# Fitting a two-helix minibinder to an antidote protein

How do you cover an oily patch of protein surface when charged groups crowd its edges? Nonpolar side chains benefit from shedding water, while charges resist being buried without a partner. That is the problem posed by this largely helical site on a probable addiction module antidote protein from the Telluria group.

Target sequence: METAENPVANDQFDIERIKALPKYEAADYLRTEEALVAFINEFLADSDATMFAEAILVACKAKGMTEVASKAGIARESLYKALRPQSQPRFDTILKVLHAIGLRLVVQPICAESSDRSLGNGTTS

Starting binder, 67 residues: QLEEIIKELYRKAFREARKIYREKREEIKEEGLSEEEKEEKREEGQDLFENMINDMMEKIKELMEQQ

Here is the predicted structure of the unmutated complex.
């Protein structure tokens, strides 16, 4: 607790140190907008629809399944069944659930955000 | 400044969680299991995934509270 560690100064905040902490539930933390956006975006970027739906289910549990289902206009059991592993939910269901947890999808070019790599082909000069 | 560092910590943590969960999911596909056994292992994998995310989020929260 009293470590004057500066997270900017080093990468001590890594997975191994996180694993040493006492376990807590994801539901409490994924209620913040910043964490929720980062979480969903990381799984959306993978182009794996199954993992994306499962990530959405985690987010729904964090927000509260009953509240999300009510906002999405679907039964609580239907929400769970739509998002559990190996389900193939309709895309409009995905949009409704995302809106119910306060999110919407936006489209961005893949290359535009990850073009910061050194593509220096100007070495001929 | 601190906002961008926190966002990067979230991305790194979630990326590692995704990697571990994908490996667990692939183990299920490679085993010759009944559908009931596969469902049990999927639930175990989801629980592991949630626990790992919880641990990562709590650490980030602690760092944010010190600022």
């Amino acid at each position: 607790m009293e470590t004057a560690e500066n997270p900017v100064a080093n990468d001590q905040f890594d997975i191994e140190r996180i694993k040493a902490l006492p376990k807590y539930e994801a539901a409490d933390y994924l209620r913040t907008e910043e964490a929720l956006v980062a979480f969903i975006n990381e799984f959306l970027a993978d182009s794996d629809a199954t993992m994306f739906a499962e990530a959405i289910l985690v987010a729904c549990k964090a927000k509260g399944m009953t509240e999300v289902a009510s906002k999405a206009g679907i039964a609580r059991e239907s929400l769970y069944k739509a998002l559990r592993p190996q389900s193939q939910p309709r895309f409009d269901t995905i949009l409704k659930v995302l809106h119910a947890i306060g999110l919407r999808l936006v489209v961005q070019p893949i290359c535009a955000e990850s073009s910061d790599r050194s593509l220096g082909n100007g070495t001929t000069s | 400044q601190l906002e961008e560092i926190i966002k990067e910590l979230y991305r790194k943590a979630f990326r590692e969680a995704r990697k571990i969960y994908r490996e667990k999911r692939e183990e299920i596909k490679e085993e010759g299991l009944s559908e009931e056994e596969k469902e049990e292992k999927r639930e175990e994998g989801q629980d592991l995934f949630e626990n790992m995310i919880n641990d990562m989020m709590e650490k980030i929260k602690e760092l944010m509270e010190q600022q």

Every structure and outcome here is a computer prediction about the interface, and none comes from an experiment. The starting binder, which cannot be placed reliably on the target, is the first working design. Each new design is made from the current working design and compared with it.

## Lysine 7 to isoleucine, tyrosine 21 to histidine, glycine 45 to alanine

Changing lysine 7 to isoleucine, tyrosine 21 to histidine and glycine 45 to alanine is predicted to strengthen binding, and all three are kept. His21, on the first helix, rests against the target's Met51 and hydrogen-bonds to its Glu54. Ile7 and Ala45 make no lasting target contact, though alanine may steady the second helix better than flexible glycine. No single replacement can take the credit.

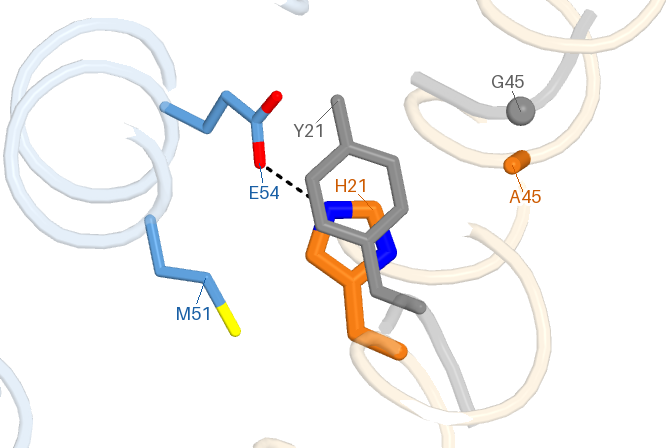
Tyrosine 21 to histidine and glycine 45 to alanine, with old side chains gray, new ones orange, and target Met51 and Glu54 blue. The close-ups each come from a single predicted structure, whose polar contacts are dashed; some don't hold up in repeat predictions, and the text doesn't count them.

## Arginine 22 to lysine, glutamate 39 to glutamine

With arginine 22 changed to lysine and glutamate 39 to glutamine, the design is superior by the score and becomes the working design. Position 22 stays against target Met51 but gives up a salt bridge to Asp46. Position 39 trades a salt bridge with target Arg84 for a hydrogen bond to the Pro85 backbone. The binder also moves, so the gain may reflect its overall seating.

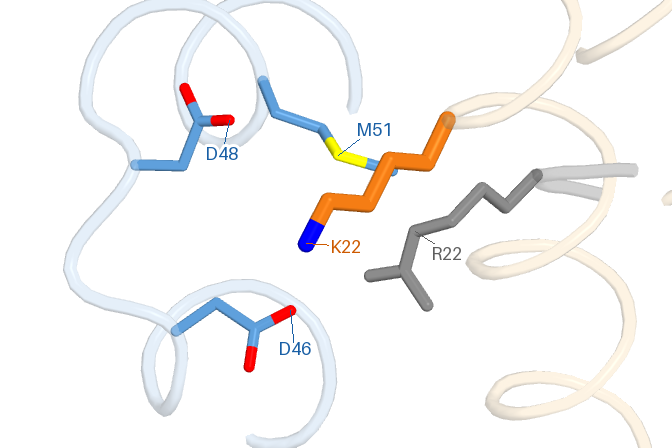
Arginine 22 to lysine, beside target Asp46, Asp48 and Met51.

## Glutamate 8 to alanine

Converting glutamate 8 to alanine is predicted to weaken binding. Neither side chain holds onto the target from this first-helix position. The binder shifts, bringing its Asn54 against target Tyr29 and its Asp55 against target Leu21, but these added contacts do not explain the decline. Glu8 stays.

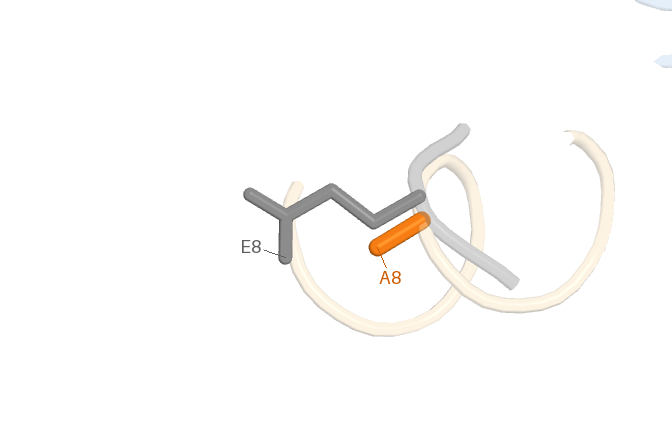
Glutamate 8 to alanine, with the old binder overlaid on the new pose.

## Phenylalanine 49 to isoleucine

Changing phenylalanine 49 to isoleucine is predicted to be severely damaging. From the second helix, Phe49 nestles against the target's Phe39, Phe43 and Val58; with isoleucine, the binder has no reliable placement. Isoleucine is also nonpolar, but probably lacks the reach and flat face that suit this aromatic patch.

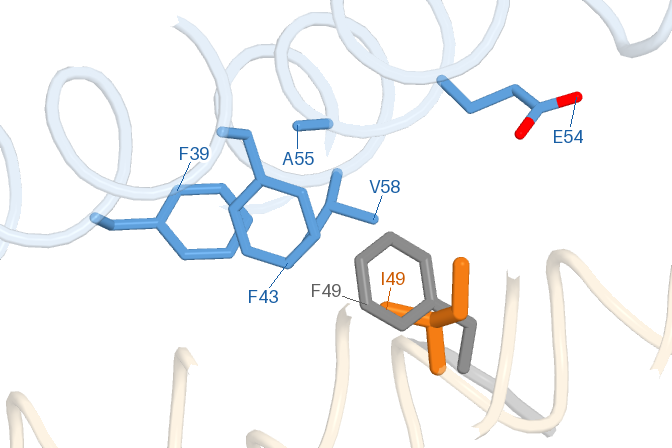
Phenylalanine 49 to isoleucine, overlaid on the earlier pose near target Phe39, Phe43 and Val58.

## Arginine 18 to lysine

The design that takes arginine 18 to lysine is expected to be a stronger binder, and it carries forward. Both side chains reach from the first helix to the target's Glu42, Phe43, Asp46 and Met51, forming salt bridges with the acids and a hydrogen bond to the Glu42 backbone. The binder shifts, but the unchanged partners leave lysine's advantage unexplained.

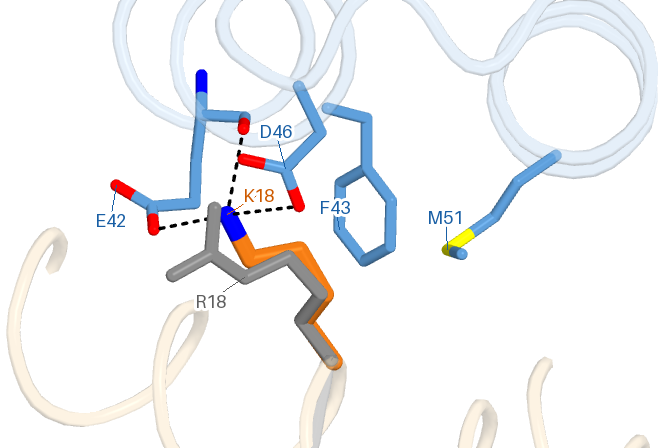
Arginine 18 to lysine, overlaid among target Glu42, Phe43, Asp46 and Met51.

## Arginine 25 to tyrosine, leucine 48 to tryptophan, asparagine 51 to leucine

Together, arginine 25 to tyrosine, leucine 48 to tryptophan and asparagine 51 to leucine are predicted to weaken binding greatly. On the first helix, Arg25 pairs with target Asp48, hydrogen-bonds to Thr50 and leans on Met51. Tyrosine instead touches and hydrogen-bonds to target Glu54. Binder positions 48 and 51 have no consistent partners before or after, making the lost positive charge a plausible but unproven cause.

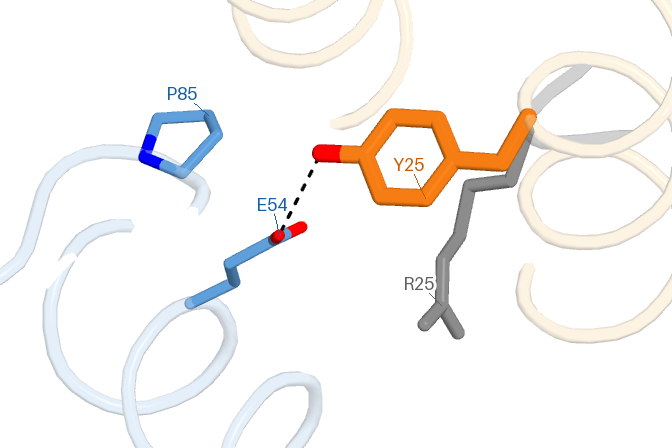
Arginine 25 to tyrosine, superimposed near target Glu54 and Pro85.

## Asparagine 54 to alanine

Trimming asparagine 54 to alanine is predicted to be tolerated, with essentially no change. Neither residue steadily engages the target from this spot on the second helix, which fits a neutral result. The working design keeps Asn54.

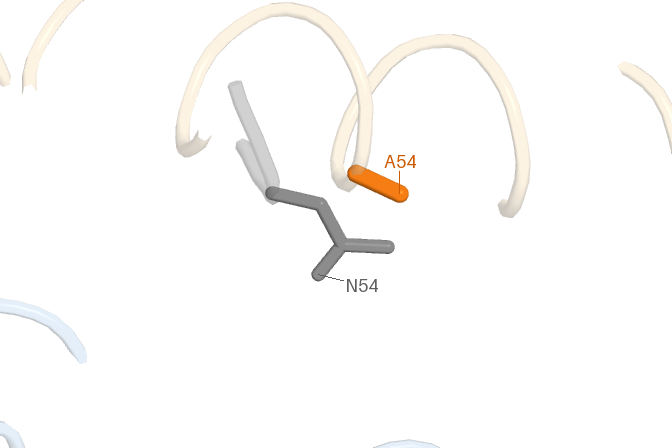
Asparagine 54 to alanine, with no target residue near enough to show.

## Tyrosine 10 to serine, arginine 25 to methionine, aspartate 47 to phenylalanine

Combining tyrosine 10 to serine, arginine 25 to methionine and aspartate 47 to phenylalanine gives a design far inferior by the score. Serine loses tyrosine's packing against target Leu30 and Ala35. Methionine abandons arginine's partners for target Pro85, and phenylalanine loses aspartate's glancing contact with target Lys61.

As the binder moves, other contacts break, including a salt bridge that its Lys22 now makes to target Asp46 in the working design. Removing Arg25 again accompanies a large decline, but the causes cannot be separated.

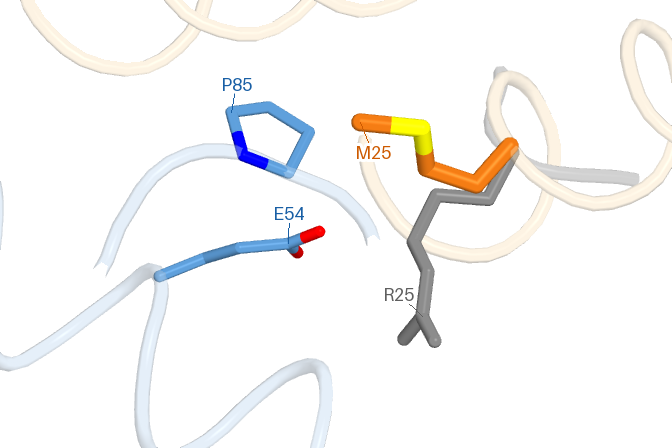
Arginine 25 to methionine, overlaid near target Glu54 and Pro85.

## Leucine 2 to phenylalanine, glutamate 43 to glutamine

A weaker binder is expected from changing leucine 2 to phenylalanine and glutamate 43 to glutamine. Near the binder's N-terminus, leucine only grazes target Glu25, whereas the ring lies against Leu21, Pro22 and Tyr29. On the second helix, position 43 keeps its hydrogen bond to target Tyr80 but loses its charge and its contact with Pro85. Either replacement could be responsible, and neither is kept.

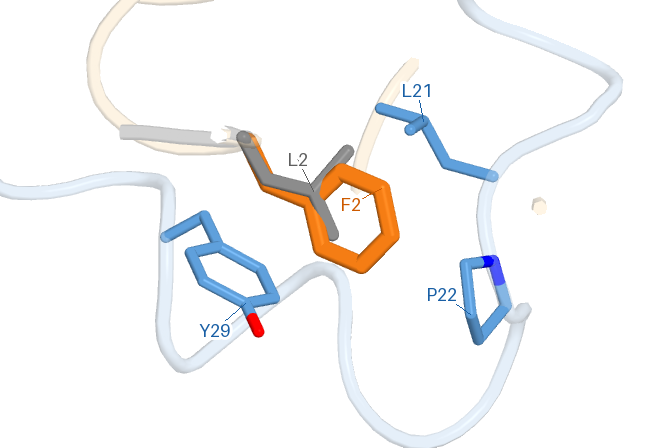
Leucine 2 to phenylalanine, superimposed beside target Leu21, Pro22 and Tyr29.

## Phenylalanine 14 to proline

Switching phenylalanine 14 to proline is predicted to weaken binding sharply. Phe14 covers the target's Ala38, Phe39 and Glu42. Proline no longer reaches Ala38, and the shifted binder loses the hydrogen bond from its Arg25 to target Thr50. Proline also lacks the backbone amide hydrogen that a helix relies on, so it may distort the first helix.

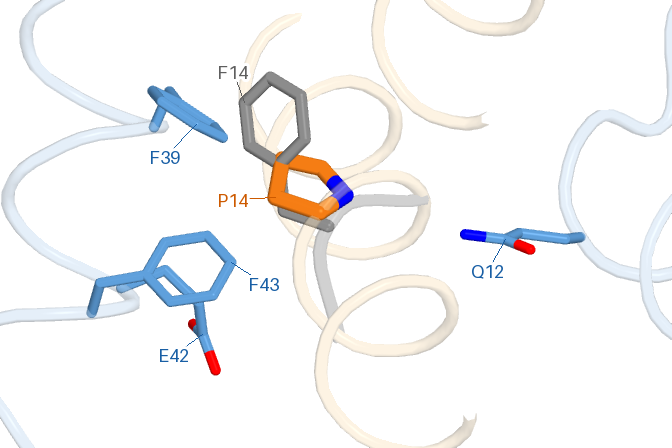
Phenylalanine 14 to proline, overlaid near target Phe39, Glu42 and Phe43.

## Phenylalanine 14 to serine, glutamate 16 to phenylalanine, methionine 56 to valine

Changing phenylalanine 14 to serine, glutamate 16 to phenylalanine and methionine 56 to valine is predicted to be highly damaging. Serine touches only target Glu42, while binder positions 16 and 56 have no steady partners in either form. The binder moves, parting its Leu9 from target Ile18 and breaking its Arg25 hydrogen bond to target Thr50. Loss of the ring would fit both this result and the proline one, though the other replacements may contribute.

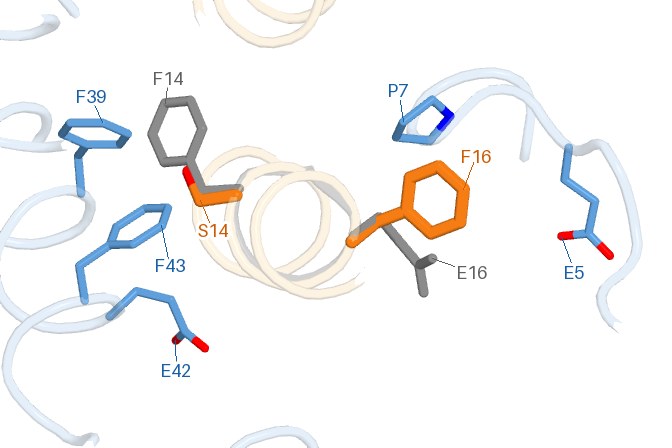
Phenylalanine 14 to serine and glutamate 16 to phenylalanine, overlaid near target Phe39, Glu42 and Phe43.

## Glutamate 43 to isoleucine

Taking glutamate 43 to isoleucine leaves the design about level by the score. Isoleucine gives up the hydrogen bond to target Tyr80 and merely brushes Pro85, while a shift separates binder Leu9 from target Ile18. These contacts therefore appear dispensable. With nothing gained, Glu43 remains.

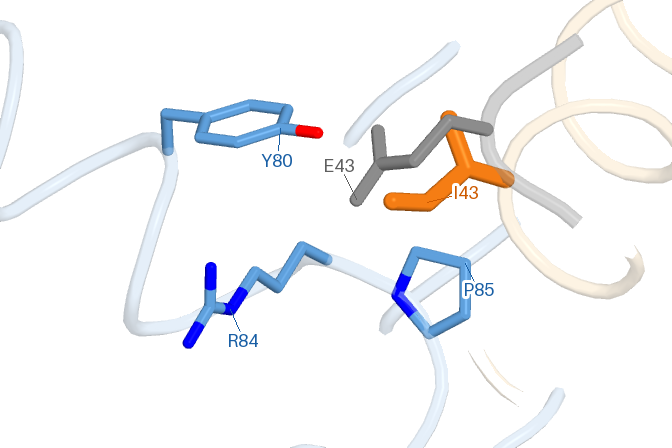
Glutamate 43 to isoleucine, beside target Tyr80, Arg84 and Pro85.

## Leucine 48 to serine

Changing leucine 48 to serine is predicted to be advantageous, and it joins the working design. Neither residue makes a lasting target contact from this second-helix position, so the effect is probably indirect. The binder resettles, with its Met64 meeting target Arg31 and its Leu9 leaving target Ile18. A small polar side chain may favor that seating.

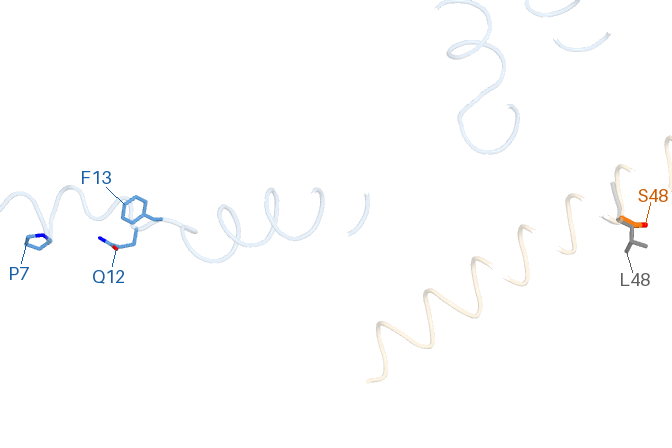
Leucine 48 to serine, with target Pro7, Gln12 and Phe13.

## Isoleucine 53 to threonine

With isoleucine 53 changed to threonine, the design is expected to be a weaker binder. Both residues meet the target's Phe39 and Val58 from the second helix, but threonine is smaller and brings a hydroxyl to a nonpolar surface, probably a poor trade. Contacts gained as the binder shifts, including its Phe49 with target Ala55, do not appear to compensate.

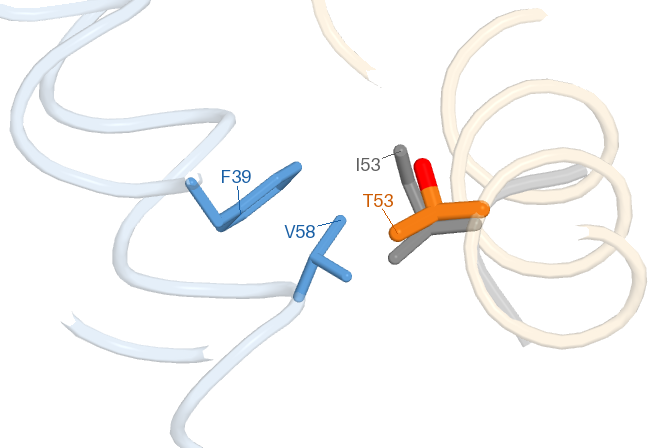
Isoleucine 53 to threonine, superimposed beside target Phe39 and Val58.

## Glutamate 50 to tryptophan

Enlarging glutamate 50 to tryptophan is predicted to weaken binding drastically. Glu50, on the second helix, lies against the target's Val58 and Lys61 and forms a salt bridge with the lysine. With tryptophan, no dependable binding arrangement emerges. The missing charge, the added bulk or both could be the reason.

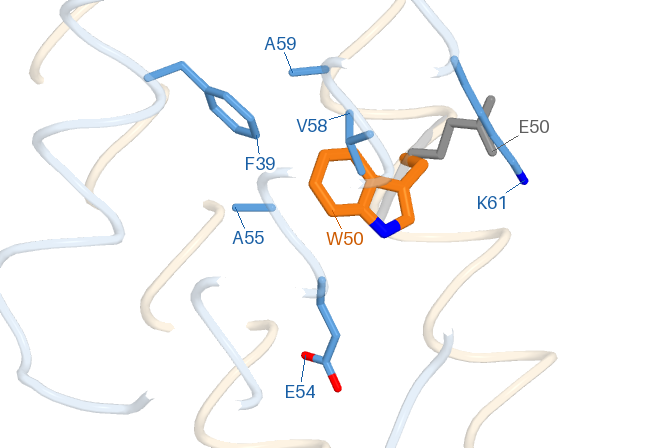
Glutamate 50 to tryptophan, overlaid on the earlier pose near target Glu54, Val58 and Lys61.

## Lysine 29 to phenylalanine

The design that converts lysine 29 to phenylalanine is inferior by the score. This first-helix position has no regular target partner with either side chain. The binder shifts and its Phe49 picks up target Ala55, but the contacts offer no clear reason for the decline.

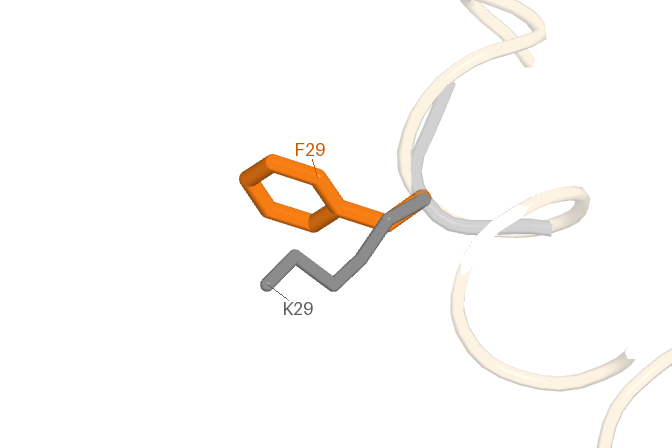
Lysine 29 to phenylalanine, with the old binder overlaid on the new pose.

## Glutamine 46 to methionine, glutamate 50 to lysine

A much weaker binder is expected when glutamine 46 goes to methionine and glutamate 50 to lysine. Methionine preserves packing against target Glu54, Leu57 and Pro85 but loses the hydrogen bond to the Glu54 backbone. Lysine still touches target Val58 and Lys61, now placing like charges where a salt bridge was. The shifted binder also loses a salt bridge from its Arg25 to target Glu54. Repulsion is a likely contributor, though it is not tested alone.

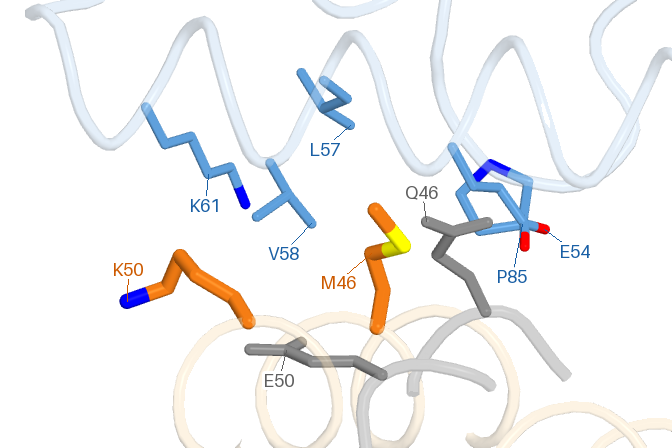
Glutamine 46 to methionine and glutamate 50 to lysine, with target Glu54, Leu57, Val58, Lys61 and Pro85.

## Glutamine 46 to tyrosine

Changing glutamine 46 to tyrosine is predicted to be damaging. Tyrosine keeps glutamine's packing partners, adds target Val58, and moves the hydrogen bond from the backbone of Glu54 to that of Val58. Meanwhile, binder Glu50 loses packing against target Lys61, and binder Ile53 against target Val58. The larger ring seems to gain contact at its neighbors' expense.

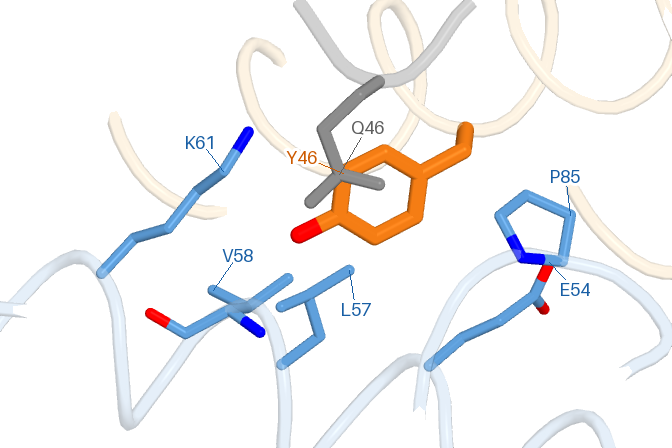
Glutamine 46 to tyrosine, among target Glu54, Leu57, Val58, Lys61 and Pro85.

## The design as a whole

The best design overall is the one completed by leucine 48 to serine. It also carries lysine 7 to isoleucine, arginine 18 to lysine, tyrosine 21 to histidine, arginine 22 to lysine, glutamate 39 to glutamine and glycine 45 to alanine. It is far superior to the start by the score, and its interface is predicted with confidence.

Final sequence: QLEEIIIELYRKAFREAKKIHKEKREEIKEEGLSEEEKQEKREEAQDSFENMINDMMEKIKELMEQQ

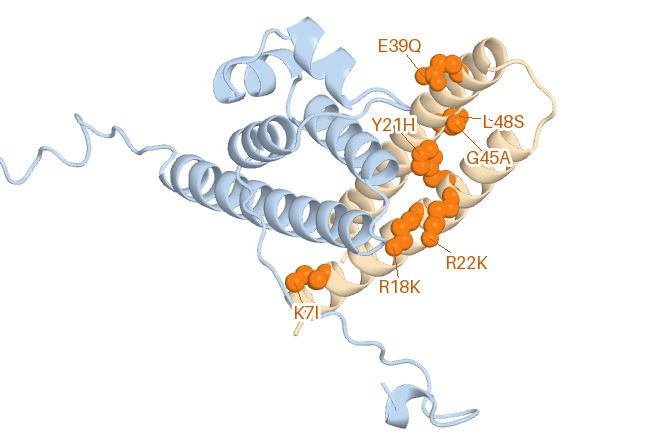
The final complex, with the target pale blue, the binder pale orange and side chains that differ from the start as orange spheres.

## What this target wants from a binder

The predictions favor a nonpolar center: aromatic rings at binder positions 14 and 49 and isoleucine at 53, together covering the target's Phe39, Phe43 and Val58. Around it, they favor complementary charges. Binder Lys18, Lys22 and Arg25 face the target's acidic Glu42, Asp46, Asp48 and Glu54, while binder Glu50 pairs with target Lys61. Hydrogen bonds from binder His21, Gln39 and Gln46 complete the rim, and serine is preferred to leucine at position 48 despite having no steady partner.

The same predictions argue against shrinking the central side chains, putting proline at 14, removing the charge at 25 or 50, or adding large rings at 46 or 50, although the evidence at 25 comes only from combined replacements. Extra contact alone is a poor guide, since several designs gain new partners and are still expected to bind more weakly.